Substitutions in a minibinder against a GntR family regulator

The target was a GntR family transcriptional regulator from Burkholderiales, possibly just one domain of it.

Target sequence: MPDRSALPEPTGAGLDATPASLAAPRWARIATALKGRILAGEWASGTAIAAESALAEHYGVALGTMRAAIQALVDEGLLERVHGRGTFVRGALTGATMARFFRFGDAGSEIPESRIVSLRTLAAPADVAMQLGLAAGTPVLRVLRQRGWEGQVRLLETIWLPAPLFGALAALKPAEFAPLLYPMYAERCGVTVGRAVDDLRFTRLGAREAAQLSLPEGHPALAVSRVAFDLAGRRVEFRQTLGNADDFHYRAEVR

Starting binder: MLTKEDLEILKGFKKFLNALEPVEETEIKLTSKDGSFSFENSEEDKNIPKFLKEFKKFMKEVRES

A model of the two together, with the target as the first chain:
Amino acid sequence: MPDRSALPEPTGAGLDATPASLAAPRWARIATALKGRILAGEWASGTAIAAESALAEHYGVALGTMRAAIQALVDEGLLERVHGRGTFVRGALTGATMARFFRFGDAGSEIPESRIVSLRTLAAPADVAMQLGLAAGTPVLRVLRQRGWEGQVRLLETIWLPAPLFGALAALKPAEFAPLLYPMYAERCGVTVGRAVDDLRFTRLGAREAAQLSLPEGHPALAVSRVAFDLAGRRVEFRQTLGNADDFHYRAEVR
Amino acid sequence: MLTKEDLEILKGFKKFLNALEPVEETEIKLTSKDGSFSFENSEEDKNIPKFLKEFKKFMKEVRES
Repeated sequence: MPDRSALPEPTGAGLDATPASLAAPRWARIATALKGRILAGEWASGTAIAAESALAEHYGVALGTMRAAIQALVDEGLLERVHGRGTFVRGALTGATMARFFRFGDAGSEIPESRIVSLRTLAAPADVAMQLGLAAGTPVLRVLRQRGWEGQVRLLETIWLPAPLFGALAALKPAEFAPLLYPMYAERCGVTVGRAVDDLRFTRLGAREAAQLSLPEGHPALAVSRVAFDLAGRRVEFRQTLGNADDFHYRAEVR
Repeated sequence: MLTKEDLEILKGFKKFLNALEPVEETEIKLTSKDGSFSFENSEEDKNIPKFLKEFKKFMKEVRES
């Protein structure tokens, strides 16, 4: 039976520096420190962490103690054991990863509202095919989504997904979509997003966009084009997001 | 170093990032007529002032177009 007697350890990484962590069992303090390293991105989502023996050596503990720490993170959903393959960081889209992202400079932020307006499979437009690295005409799933907070629609999104990768989503009804899509990509389609490139432009709203946002045509807008990549570097999502520039605490003043 | 205006810009941008769904590694590009500036959405605090400078420059160019 593993010895769970509590022994003080040095304070862990900066993610969890409360006094209570010093009273915890050794394996729990190590789990907290390792969690901090995982959440800081030391290992990419979907890749193996260092071997248990190497980690045990690093922390100066018995292998059994290190295994208990890792098991706690498996139980929390941060890590996954794969027999014969090692211990892997679960996708960047886990609850822990989402909590860290939403805590970036503003603790306690809530997930914005999400409403799927339309879900259709069609042949990829030329620009979409280019952005996704697909042959022209390859089937894509087009998702039209509205995001908001405080009961107001604030963002309009067009999301393009290669249909061969996302067939499980094409079968869903709009109401079955979760507010965050990337966990669904992993769970239902086996696609884990690990990186994105966001291209920002300021523009002005066209008539249809303005009507949906309850703003005048020509109103200043922030436009973002995202290409998201899976853990293998494959382009898996092209997303176009448009919102009121004033919602980002910027106003164009002409004097 | 960070003005009240800078903090408001960061708050608005963070709301936007929250809506865009978190990704472990995000490169943010500001593309203008003079070229592009890239900023990684990592925890490298020293890059925030540089990002703000380039973002303000980008917004000024949009305003003047």

Nothing was tested at the bench, so all structures and binding effects here are computed predictions.

1. Glu27Trp scored below the starting design, which remained the current lead. On the binder's strand, position 27 kept its backbone hydrogen bonds to target Ala196 and Asp198 but lost contact with Val197. The indole found no partner of its own, and giving up a charged, well-solvated side chain may have been the cost.

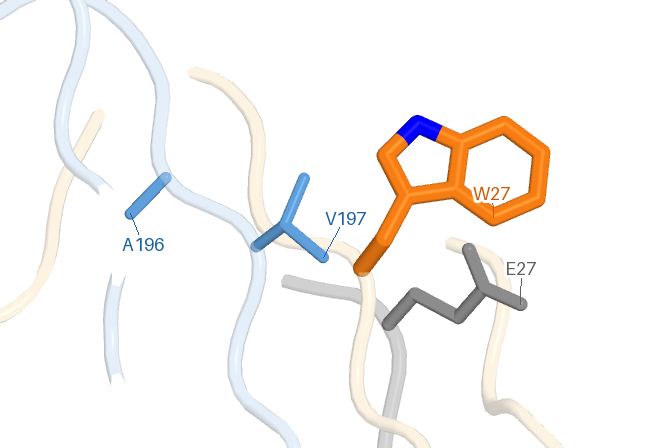
Glu27Trp near target Ala196 and Val197, with the old side chain gray, the new one orange and target residues blue. Throughout, dashed lines are the polar contacts of just the one model drawn; the text goes by what most predictions agree on, which may be fewer bonds.

2. Asn41Leu was predicted to strengthen binding greatly and became the current lead. This loop residue only grazed the target, at Phe104 before and Leu200 after, which hardly explains the gain. Binder Lys29 and Thr31 picked up contacts with target Asp199 and Arg201, so the leucine may have helped indirectly by settling the strand.

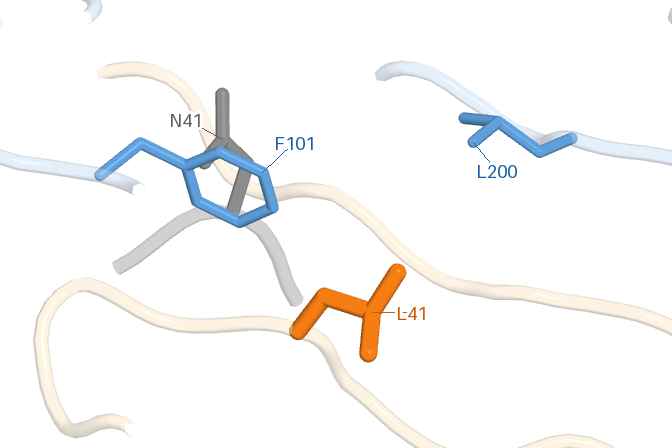
Asn41Leu with target Phe101 and Leu200, the old binder overlaid on the new pose.

3. Leu10Lys + Lys15Arg + Leu41Pro scored far below the current lead. In the first helix, Lys10 gave up most of the leucine's hydrophobic contact with target Phe102, while Arg15 stayed against target Trp149 but sat near the like-charged Arg154. Pro41 made no lasting contact, and the strand contacts gained in mutant 2 disappeared. Any of these substitutions could have contributed.

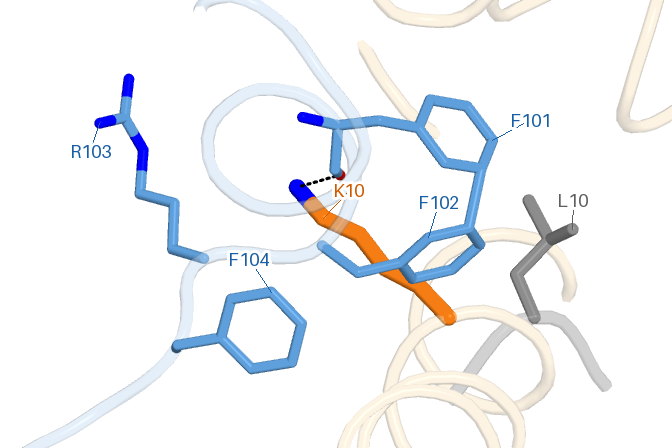
Leu10Lys beside target Phe101, Phe102, Arg103 and Phe104.

4. Thr26Arg + Thr31Ser outperformed the current lead in silico and replaced it. Strand position 26 moved from target Ala196 to Asp198, a plausible charge match despite the nearby target Arg226. Ser31 let go of target Arg201 but kept the hydrogen bonds to Asp199 and the Leu200 backbone, so a small hydroxyl side chain seemed sufficient. Neither substitution was tested alone.

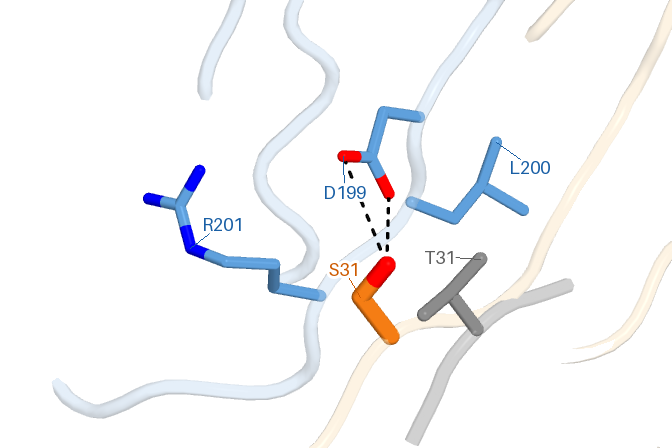
Thr31Ser with target Asp199, Leu200 and Arg201.

5. With Arg26Tyr, the binder was much less likely to bind, by the model. Where arginine had rested against target Asp198, tyrosine only brushed Ala196, Asp198 and Arg226. The binder shifted, and its Phe13 left target Phe202 and Leu222. This suggested that a flexible cation suited the spot beside the aspartate better than a neutral ring.

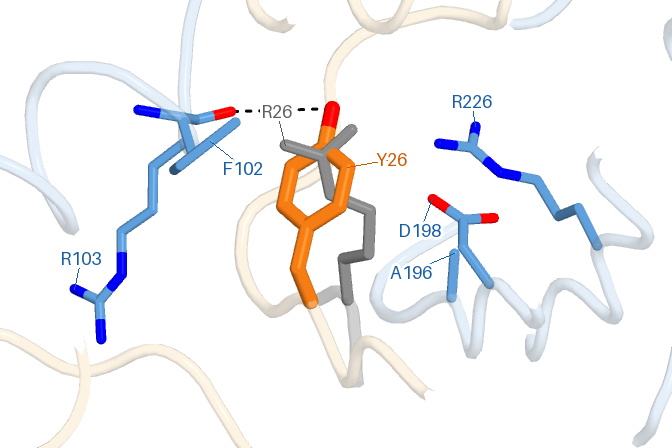
Arg26Tyr with target Phe102, Arg103, Ala196, Asp198 and Arg226, the old binder overlaid on the new pose.

6. Glu27Phe + Glu54Met underperformed badly in silico. Phe27 preserved the backbone pairing and the contact with target Val197, and position 54 in the second helix stayed at the fringe of target Phe202. Elsewhere, binder Pro22 lost target Phe102 and binder Phe51 lost Leu200. The local contacts did not explain the drop, although both aromatic replacements of Glu27 had now appeared in poorer designs.

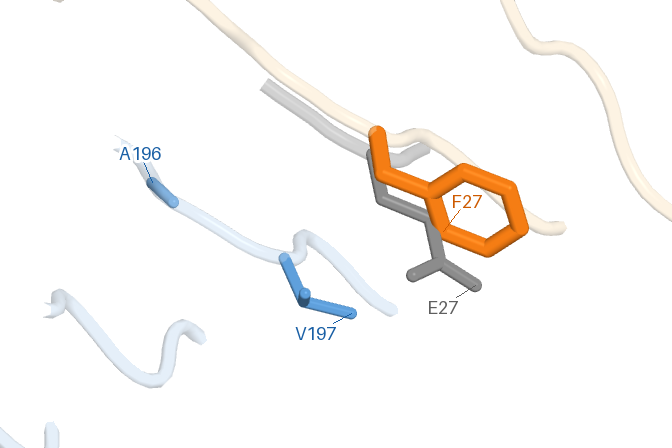
Glu27Phe with target Ala196 and Val197, the old binder overlaid on the new pose.

7. Gly12Met + Pro22Tyr was predicted to weaken binding sharply. Met12, in the first helix, only skimmed target Asp247 and Phe248, while loop position 22 traded target Phe102 for Phe104. The binder repositioned, pulling its Phe13 off target Phe202 and Leu222. Added bulk or the loss of proline's rigidity may have disturbed the fit.

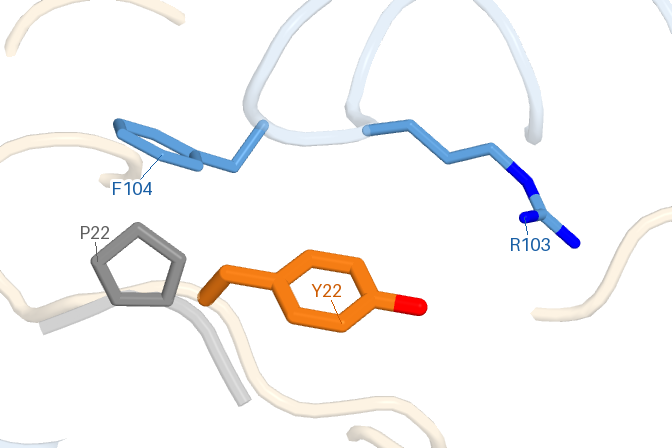
Pro22Tyr with target Arg103 and Phe104, the old binder overlaid on the new pose.

8. Phe16Val + Arg63Thr fell far below the current lead's score. From the first helix, Phe16 had filled a largely hydrophobic pocket formed by target Leu155, Leu222, Val224, Thr241, Gly243 and Phe248. Valine reached only Phe248. Position 63 had no stable target contact in either form, making the underfilled pocket the likelier cause.

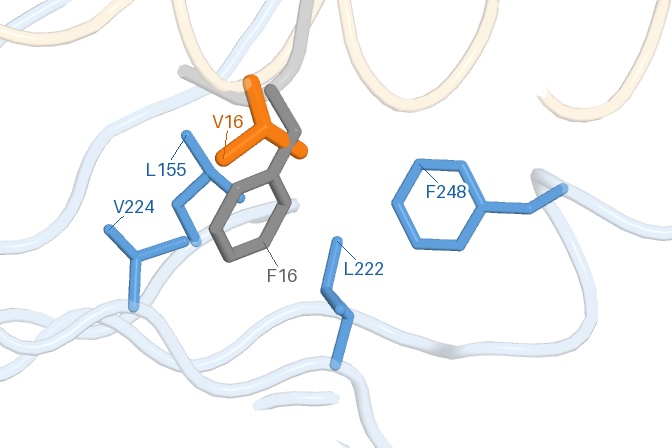
Phe16Val with target Leu155, Leu222, Val224 and Phe248, the old binder overlaid on the new pose.

9. Glu21Gly + Ser31Thr made binding far less likely, by the model. The loop's Glu21 had nestled against target Leu180, Leu181 and Tyr182, hydrogen bonding to the backbone of the latter two. Glycine kept only the main-chain bond to target Arg226, and the pose moved. Thr31 retained its hydrogen bonds and had been present in earlier leads, so losing the glutamate probably mattered more.

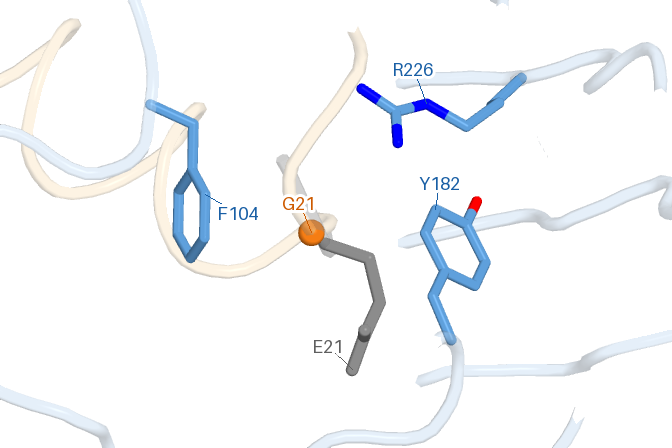
Glu21Gly with target Phe104, Tyr182 and Arg226, the old binder overlaid on the new pose.

10. Glu43Asp scored about level with the current lead and was not kept. Neither side chain engaged the target steadily from this loop, and the charge was unchanged.

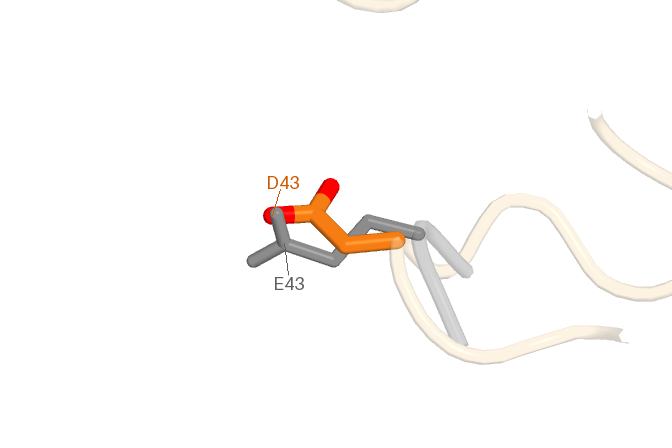
Glu43Asp, with no target residue close enough to draw.

11. Lys15Ser + Glu24Lys + Phe55Tyr scored above the current lead and took its place. In the second helix, Tyr55 kept the aromatic contacts with target Phe202 and Phe248 and added a hydrogen bond to the Ala245 backbone. Ser15 gave up target Trp149, loop position 24 remained marginal at target Gly194, and binder Glu21 gained a salt bridge with target Arg239. The tyrosine hydroxyl was an attractive explanation, but its share was not isolated.

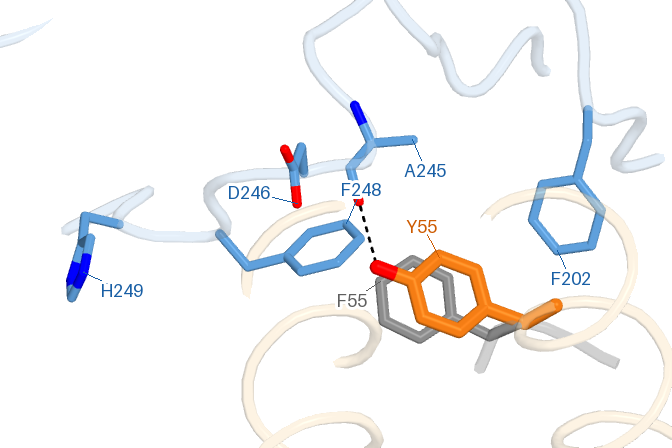
Phe55Tyr with target Phe202, Ala245, Asp246, Phe248 and His249.

12. Phe13His + Glu25Gln left predicted binding essentially unchanged, so the current lead stayed. His13, in the first helix, held target Leu222 and Phe248 but lost Phe202. Gln25 kept the strand's contact with target Arg195 and backbone pairing with Ala196. In this combination, a smaller polar ring and a neutral amide seemed tolerable.

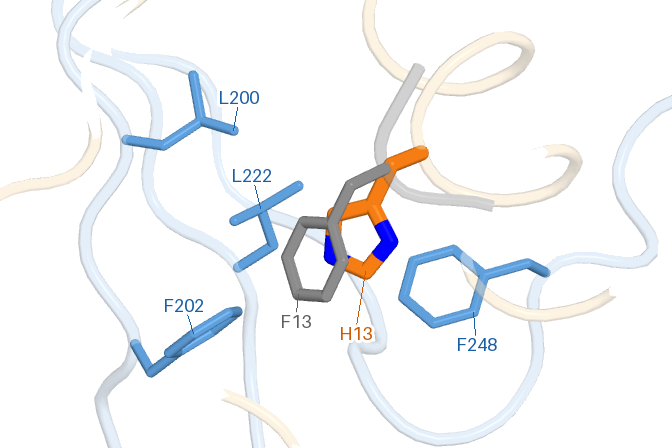
Phe13His with target Leu200, Phe202, Leu222 and Phe248.

13. Phe16Leu + Phe39Tyr + Tyr55Trp underperformed the current lead by a wide margin in silico. Leu16 reached only target Leu222 and Phe248, underfilling the pocket as valine had. Trp55 exchanged target Phe202, Phe248 and the Ala245 hydrogen bond for Leu200, and loop position 39 lost its faint touch on Leu200. The binder shifted, plausibly because two aromatic anchors were altered at once.

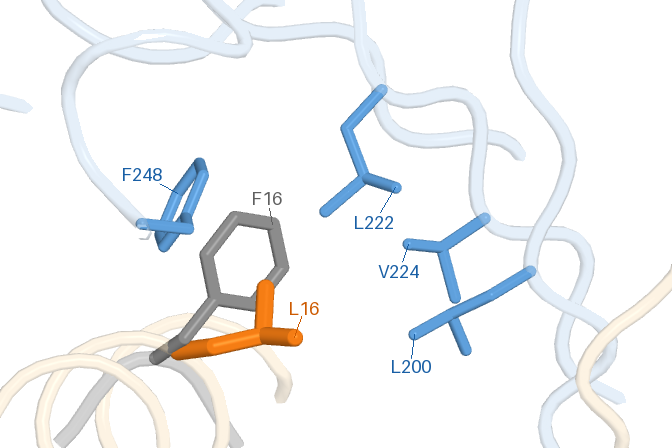
Phe16Leu with target Leu200, Leu222, Val224 and Phe248, the old binder overlaid on the new pose.

14. For Phe58Lys, the model predicted much weaker binding. The ring had spread from the second helix across target Phe202, Thr203, Arg204 and Pro220, whereas lysine retained only Phe202 and the binder moved. This patch apparently wanted a broad nonpolar face, and a positive charge near target Arg204 may also have hurt.

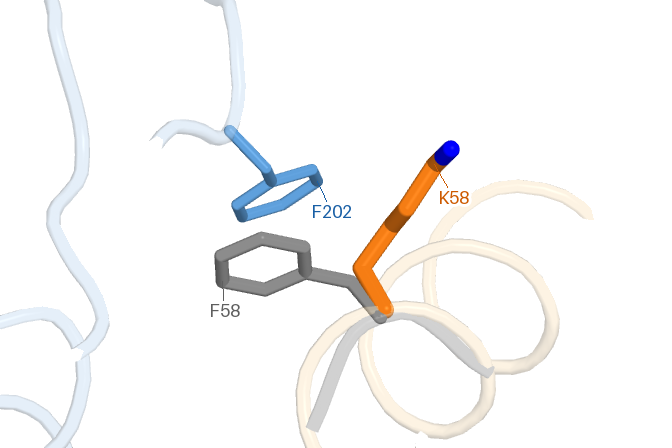
Phe58Lys with target Phe202, the old binder overlaid on the new pose.

15. Asn18Leu + Arg26Phe + Glu54Asp scored far below the current lead. Phe26 lay against target Ala196, forfeiting the salt bridge that arginine made with Asp198 in the lead. Leu18 in the first helix just reached target Leu93, Asp54 lost its slight contact with target Phe202, and the pose changed. The result echoed Arg26Tyr, though the other substitutions could have contributed.

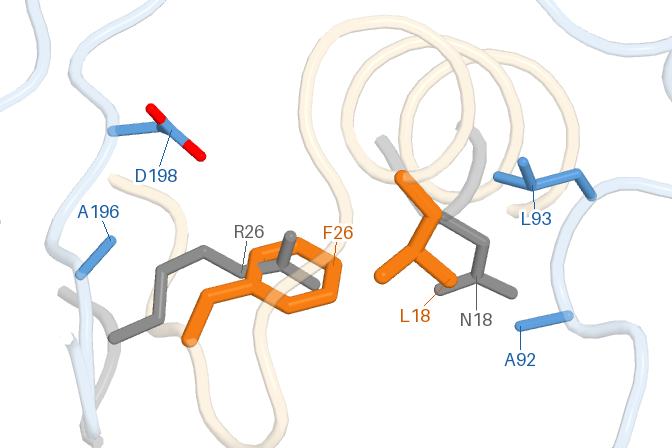
Arg26Phe and Asn18Leu with target Ala92, Leu93, Ala196 and Asp198, the old binder overlaid on the new pose.

The best design overall was mutant 11, which carried Lys15Ser + Glu24Lys + Thr26Arg + Thr31Ser + Asn41Leu + Phe55Tyr. It scored far above the start, with a confidently modelled interface.

Final binder: MLTKEDLEILKGFKSFLNALEPVKEREIKLSSKDGSFSFELSEEDKNIPKFLKEYKKFMKEVRES

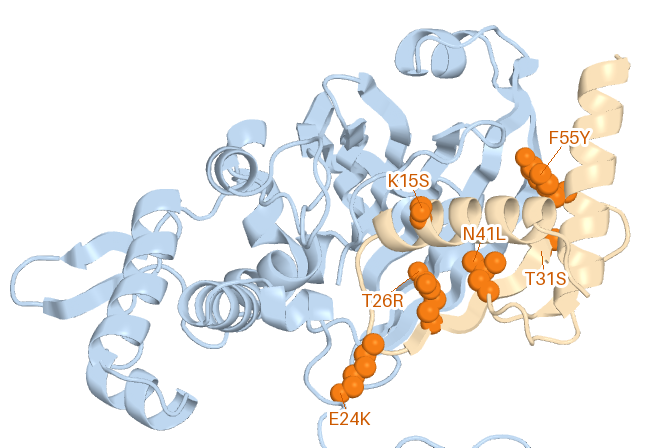
The final complex, with the target pale blue, the binder pale orange and side chains that differ from the start as orange spheres.

For this target, the predictions favored a binder strand spanning positions 25 to 31, paired with the target backbone from Ala196 to Leu200 and flanked by aromatic anchors. Those anchors were Phe16 in the pocket around target Leu222 and Val224, Tyr55 against target Phe202 and Phe248, and Phe58 across target Phe202 and Pro220. Position 13 added a ring but appeared to tolerate histidine.

The favored polar residues were Glu21 at the target's Leu181 backbone, Arg145 and Arg239, Arg26 beside target Asp198, and a small hydroxyl at 31 for target Asp199. Leucine at 41 was strongly favored despite little direct contact. The predictions argued against aromatics at 26 or 27 and lysine at 58. With less certainty, since they came in combinations, they also disfavored smaller aliphatics at 16, glycine at 21 and tryptophan at 55.